How can a helix cover an oily patch while also satisfying the polar groups around it? This site on a DUF952 domain-containing protein from Sordariomycetes poses that problem, with leucines and phenylalanines lying among histidines, hydroxyl groups and acidic loops.

Target sequence: MVIPPPPSPLPEFVYKITLEAPPSPIPESYPLSELDQKDGFVHLSTSWQIPTTAGLFFQNELSFYLIKLRLANFDQASVKWDEVEDTNGCPHLYGNFGAKDVVDVKEFRREEGETWGEVFEKEEAKAWMV

Starting minibinder, 93 residues: MSEPRREVIRRMRELARRNRRRMIDLFFREVRRGGFDEEEKLELLEIVREARAADGGGAAADADDTEEDRAARRLFNFAVDQFFIYLDLKRQR

This is the structural model for those sequences.
Amino acid sequence: MVIPPPPSPLPEFVYKITLEAPPSPIPESYPLSELDQKDGFVHLSTSWQIPTTAGLFFQNELSFYLIKLRLANFDQASVKWDEVEDTNGCPHLYGNFGAKDVVDVKEFRREEGETWGEVFEKEEAKAWMV
Amino acid sequence: MSEPRREVIRRMRELARRNRRRMIDLFFREVRRGGFDEEEKLELLEIVREARAADGGGAAADADDTEEDRAARRLFNFAVDQFFIYLDLKRQR
Repeated sequence: MVIPPPPSPLPEFVYKITLEAPPSPIPESYPLSELDQKDGFVHLSTSWQIPTTAGLFFQNELSFYLIKLRLANFDQASVKWDEVEDTNGCPHLYGNFGAKDVVDVKEFRREEGETWGEVFEKEEAKAWMV
Repeated sequence: MSEPRREVIRRMRELARRNRRRMIDLFFREVRRGGFDEEEKLELLEIVREARAADGGGAAADADDTEEDRAARRLFNFAVDQFFIYLDLKRQR
């Protein structure tokens, strides 16, 4: 089995997905979820993975939020792109993030009958999700 | 037999022992259609995991796999990871 390497080049940003608005202001240390605590790392996503996730699992959600984080803020040894049992190498942060790492927060909304794929095809969404 | 969802679950169990690639394809087709709630999606995912455990893990299956089969498994494993993230997000509400 071949473990995929990190993306080359590395993306400038990675994203934390939330269903509800993040704390405002973002704290210096973001509150860890139960899953992040259990796994020992913060689950992050890339811009190219998020449309798939939303399309598969957010069918009952009319909105959600992305917290855009600057990848270069993190020690690169603490960001693992490991394939875990044949995953596609999602970014896992062994550590935490906080206010200093956040570039922006954006709410994504859809209408009933509109797919998340259609939302992410819009030029505004593509321009924001780099 | 009035519920298409029960028929899909039943078919996935049958395929779990016979053809893992077709089971994964069925999973993605039906999940994309939006016909399943969160517990039903979890049940579908558990069927795939049980089938993999019954085969003695993934290693033996890899010996016969095409690149398309490996790509389907990678996408499925990504979906499993993302589903647990989604459940985690729901619990935060």

The binder's fifth helix supplies most of the interface, helped by its second and third. Every structure and binding effect described here is computed, with nothing measured. Each variant is built on and compared with the template, meaning the best design so far.

## Positions 90 and 92

What does K90N+Q92Y do near the end of the fifth helix? The predicted effect is strongly negative. Binder K90 lies against target L19 and forms a salt bridge with target E61, while Q92 only grazes target S33. Shorter, neutral asparagine cannot keep that bridge, which may matter, but the variant has no reliable placement and either substitution could be responsible.

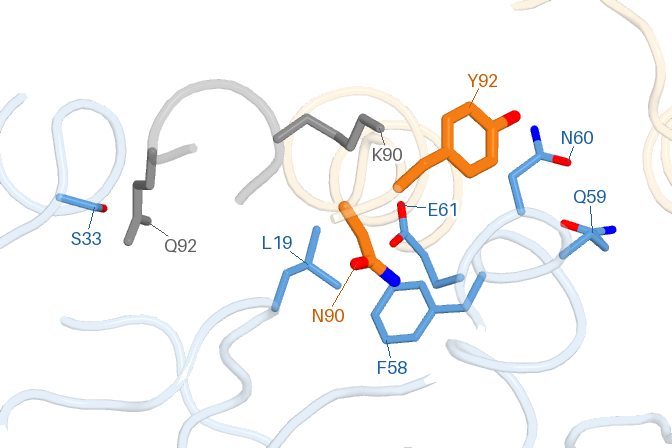
K90N+Q92Y laid onto the earlier design's pose, with old side chains gray, new ones orange and target residues, including L19, S33 and E61, blue. The close-ups each come from a single predicted structure, whose polar contacts are dashed; the text follows the consensus of the predictions, so the two can differ.

## Positions 35 and 81

How does G35N+D81E fare? It comes out ahead in the prediction and becomes the template. Binder position 35, in a loop, makes no lasting target contact before or after. On the fifth helix, D81 only brushes the target, whereas E81 hydrogen-bonds to target H43 and H92 and rests against T87 and C90. One extra methylene plausibly brings the carboxylate within reach of the histidines, though G35N may contribute too.

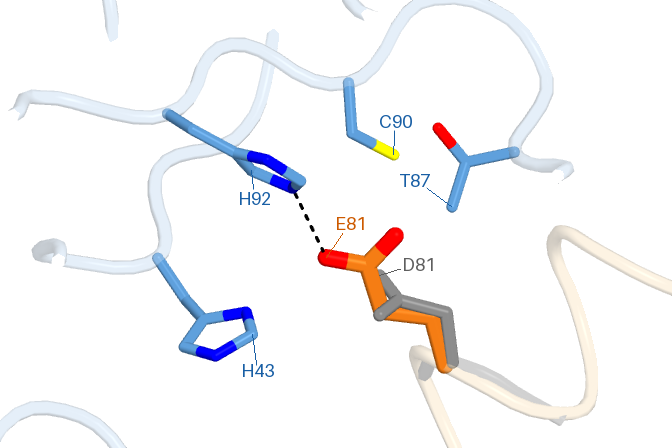
D81E beside target H43, T87, C90 and H92.

## Phenylalanine at 89

Does L89F, a larger hydrophobic side chain, suit the site? The modelled interface deteriorates sharply. Binder L89 nestles against target I17 and L19, and with phenylalanine there the binder finds no convincing position. A rigid ring probably fits this space less well than branched leucine.

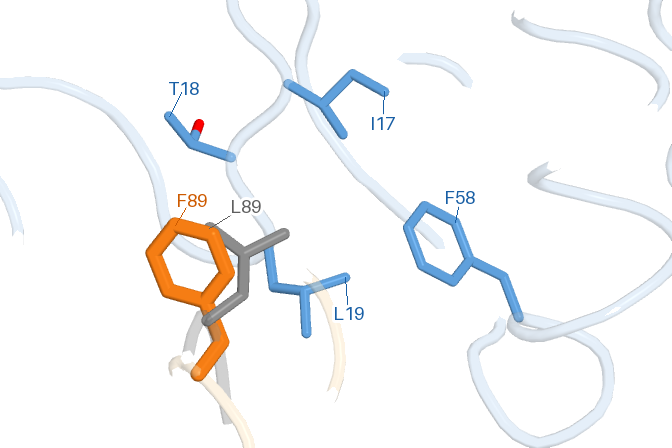
L89F with target I17, T18, L19 and F58.

## Positions 89 and 92

What about L89Y+Q92N? This pair is predicted to weaken binding greatly. It replaces both the leucine against target I17 and L19 and the glutamine skimming target S33, leaving no dependable bound arrangement. Taken with L89F, it suggests that rings are unwelcome at 89, although Q92N is not tested alone.

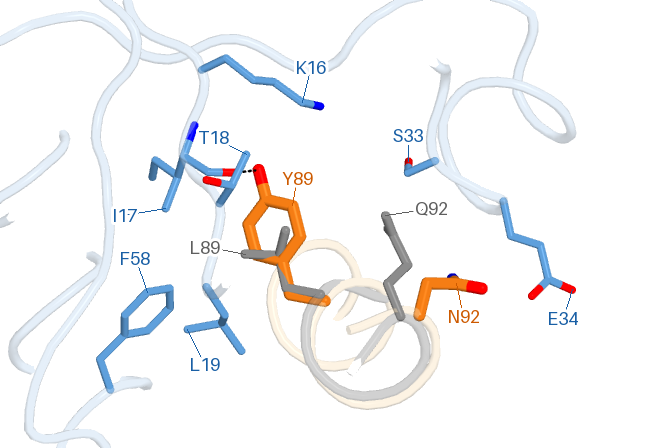
L89Y+Q92N near target I17, L19, S33 and F58.

## Tyrosine at 81

What happens when E81Y trades a carboxylate for a phenol? The variant comes out far behind in the prediction. Tyrosine still hydrogen-bonds to target H43 and H92, but no longer touches target T87. Elsewhere, binder A79 loses target F57 while binder L89 gains target F58. Since the hydrogen bonds survive, glutamate's charge or slimmer shape may be what counts.

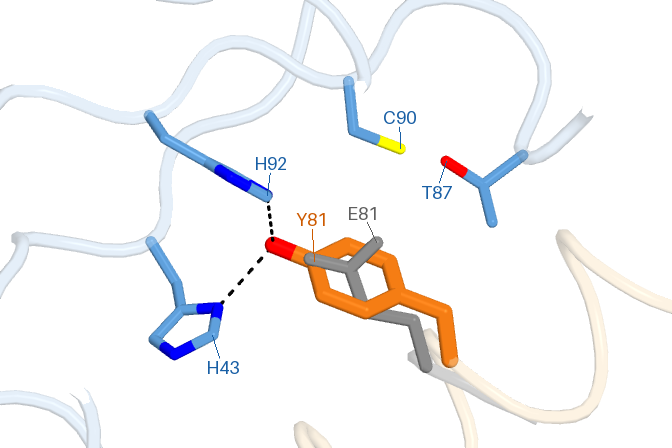
E81Y among target H43, T87, C90 and H92.

## Positions 75 and 81

Where does L75F+E81D leave the design? Its predicted effect is negative. Binder F75 reaches target T52 and L56, where leucine has no steady contact. D81, however, gives up the histidine hydrogen bonds and leans on target V84. Binder V31 also loses target L56, and binder K41 loses target F57 and Q59. The shorter acid is a likely cost, but the new ring could also be disturbing its neighbours.

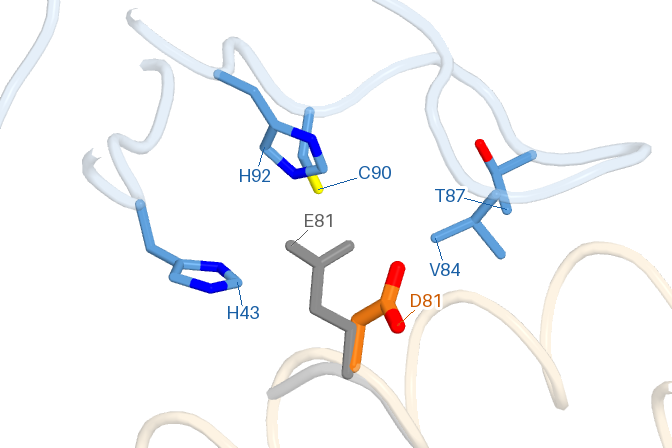
E81D with target H43, V84, C90 and H92.

## Arginine at 75

Does L75R, which adds a positive charge, make a difference? It is predicted to strengthen binding and is carried into the template. Neither leucine nor arginine holds a steady target contact in this comparison, so contacts do not explain the gain. Longer-range attraction to the acidic target is one possibility.

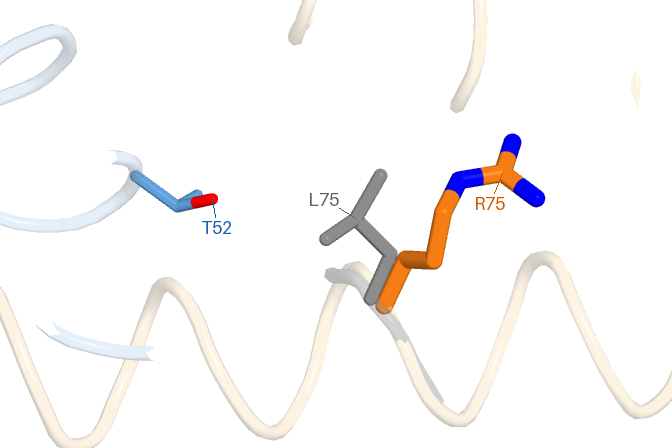
L75R shown with target T52.

## Tyrosine at 81, with R75

How does E81Y behave now that R75 is present? Again the modelled interface deteriorates greatly. Y81 preserves the hydrogen bonds to target H43 and H92 and adds contact with target V84, while binder Q92 settles against target S33. Extra contact evidently need not make up for replacing a well-suited side chain.

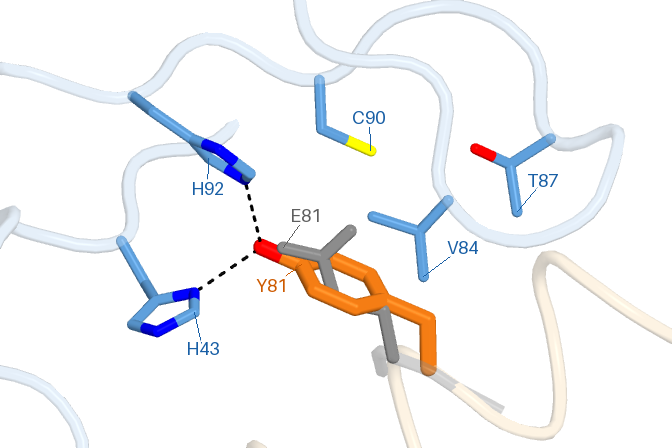
E81Y beside target H43, V84, C90 and H92.

## Positions 78 and 88

What follows from F78S+D88Y, which removes one ring and adds another? The predicted effect is large and negative, and the binder cannot be placed with confidence. In the template, F78 covers target Q49, T52, N88 and C90, while D88 hydrogen-bonds to target S33 and the backbone of L35. Serine is presumably too small for the first job and tyrosine too bulky for the second, but their effects cannot be separated.

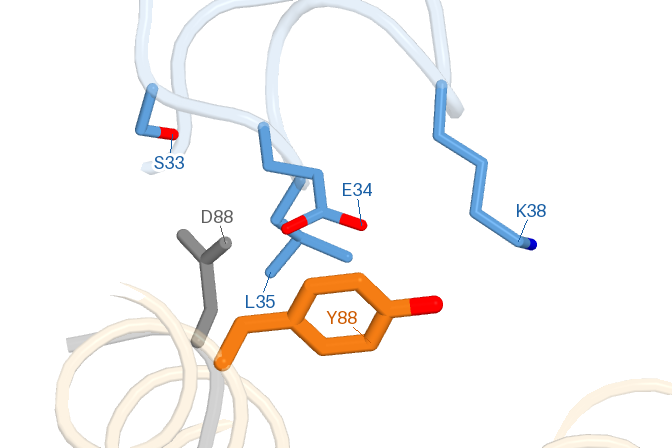
D88Y near target S33, E34, L35 and K38.

## Positions 77 and 82

How does the target receive N77T+Q82Y? The pair falls far behind in the prediction. T77 loses asparagine's contact with target D86. Y82 spreads across more of the target, but exchanges glutamine's hydrogen bond to target T53 for bonds to S45 and Q49. The T53 bond may be worth more than its replacements, though the loss at 77 could also count.

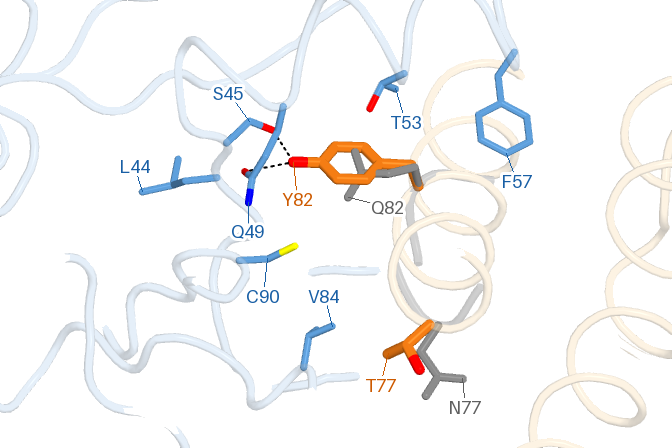
N77T+Q82Y with target S45, Q49, T53 and F57.

## Positions 79 and 85

What if A79D+I85Q makes two nonpolar positions polar? Binding is predicted to weaken greatly, and no trustworthy complex emerges. In the template, A79 sits against target F57 and I85 against target H43. Pressing a carboxylate onto a phenyl ring is generally costly, so A79D is a suspect, but this pair alone cannot settle it.

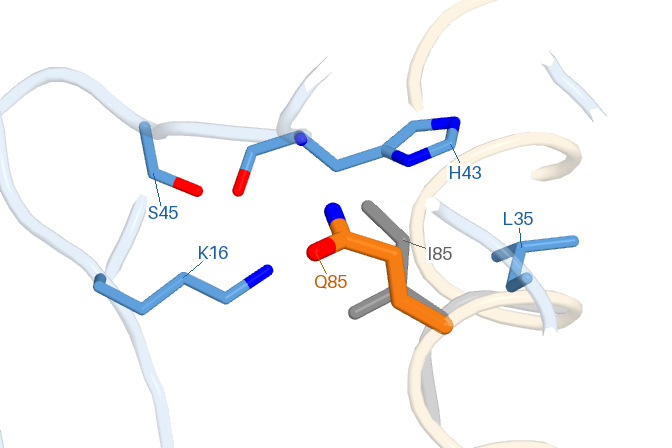
I85Q near target K16, L35, H43 and S45.

## Threonine at 88

Is D88T, one small polar residue for another, an even exchange? The predicted effect is strongly negative, with no reliable bound position. Binder D88 lies near target D36, so removing its charge might seem helpful. Yet it also hydrogen-bonds to target S33 and the L35 backbone, an arrangement that threonine probably cannot reproduce.

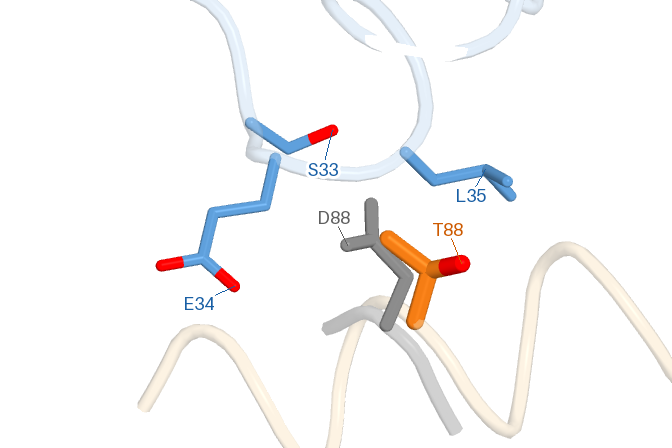
D88T beside target S33, E34 and L35.

## Positions 73 and 85

What comes of R73Y+I85Q? The modelled interface improves, and both substitutions join the template. Position 73 loses its faint touch on target D86, and Q85 only skims target L35 and H43, where isoleucine rests firmly on H43. Binder R32 gains contact with target L56, but the local contacts do not explain the improvement. Glutamine's acceptability here adds to the suspicion about A79D.

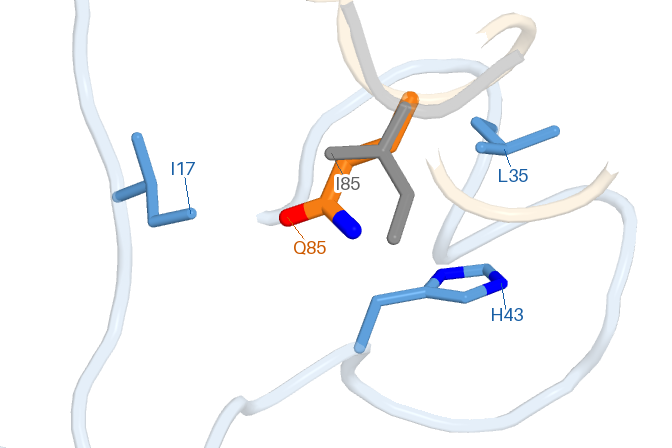
I85Q with target I17, L35 and H43.

## Glycine at 79

Does A79G, the removal of a single methyl group, register? It is predicted to weaken binding. Alanine presses on target F57, which glycine hardly reaches, and new contacts from binder E81 and Q85 to target H43 do not compensate. Lost packing and glycine's poor support for helices are both plausible causes.

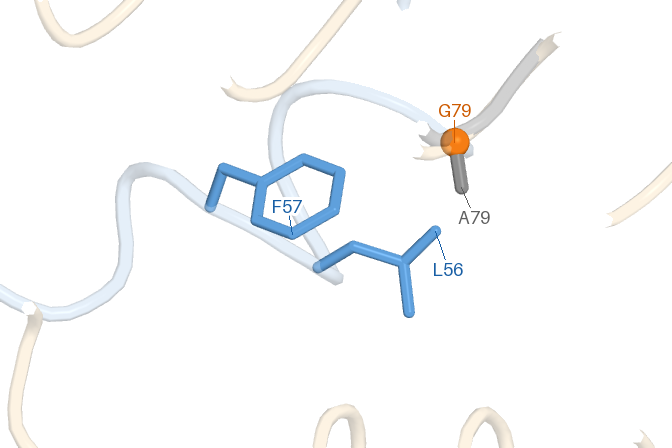
A79G next to target L56 and F57.

## Positions 81 and 93

How does removing two charges through E81V+R93N play out? The variant comes out far behind in the prediction. V81 loses the hydrogen bond to target H92 and the contact with H43. N93 loses arginine's salt bridge to target E61, although binder K90 picks one up. Binder R32 also lets go of target L56 and Q59. Either substitution may be costly, and valine's poor showing would fit the other replacements of E81.

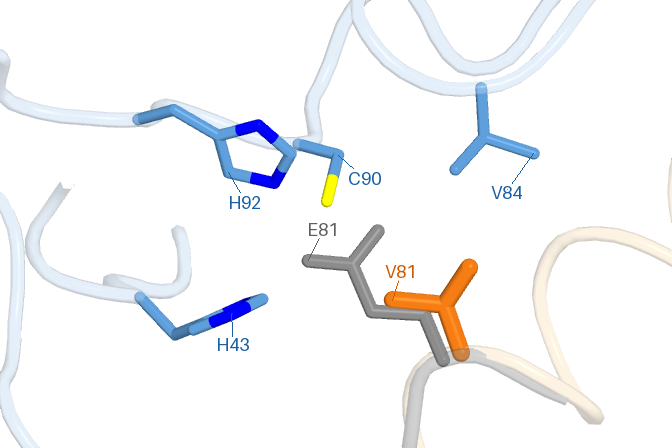
E81V among target H43, V84, C90 and H92.

## Positions 82 and 92

What does Q82M+Q92L do by making two glutamines hydrophobic? The modelled interface deteriorates sharply. M82 still touches target T53 and F57, and L92 still touches target S33, but the hydrogen bond to T53 disappears, as it does with Y82. That shared loss may matter, though neither variant isolates it. Elsewhere, binder R74 gains a salt bridge to target E85, binder E67 approaches the like-charged target D86, and binder K41 and F78 lose target F57 and T52, respectively.

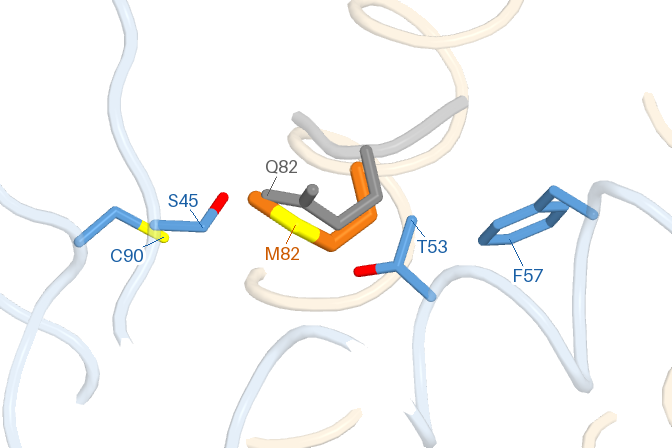
Q82M with target S45, T53, F57 and C90.

## What the target asks of a binder

The best design carries G35N+R73Y+L75R+D81E+I85Q. It comes out far ahead of the start in the prediction, and its interface is modelled with confidence.

Final sequence: MSEPRREVIRRMRELARRNRRRMIDLFFREVRRGNFDEEEKLELLEIVREARAADGGGAAADADDTEEDRAAYRRFNFAVEQFFQYLDLKRQR

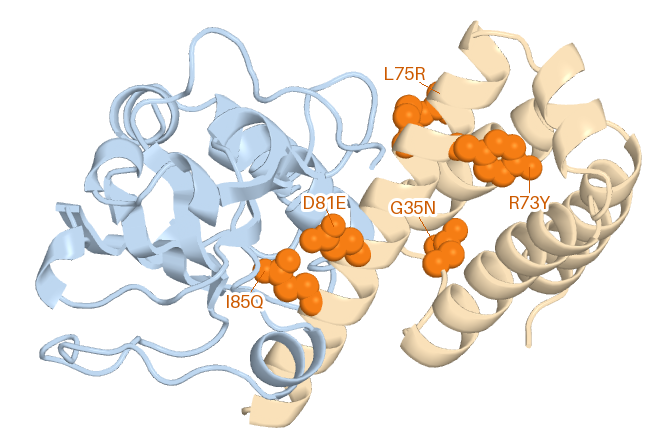
The whole final complex, with the target pale blue, the binder pale orange and side chains that differ from the start as orange spheres.

The predictions favor close-fitting nonpolar cover for the target's oily patch. Binder F28 and V31 meet target L56, binder A79, F83 and Y86 surround target F57, and binder L89 lies on target I17 and L19. Nearby, binder F78 spreads its ring over target Q49, T52 and C90.

Around that patch, they favor polar side chains with suitable reach: glutamate at 81 for target H43 and H92, aspartate at 88 for target S33 and the L35 backbone, and probably glutamine at 82 for target T53. Binder R74, R91 and R93 pair with target E83, E34 and E61, respectively. Arginine is also preferred to leucine at 75, where it touches target E85 in the final model.

The predictions argue against rings at 89, tyrosine at 81, threonine at 88 and glycine at 79. Less directly, they discourage a shorter side chain at 81, an acid at 79 and giving up the hydrogen bond at 82, even for a broader contact.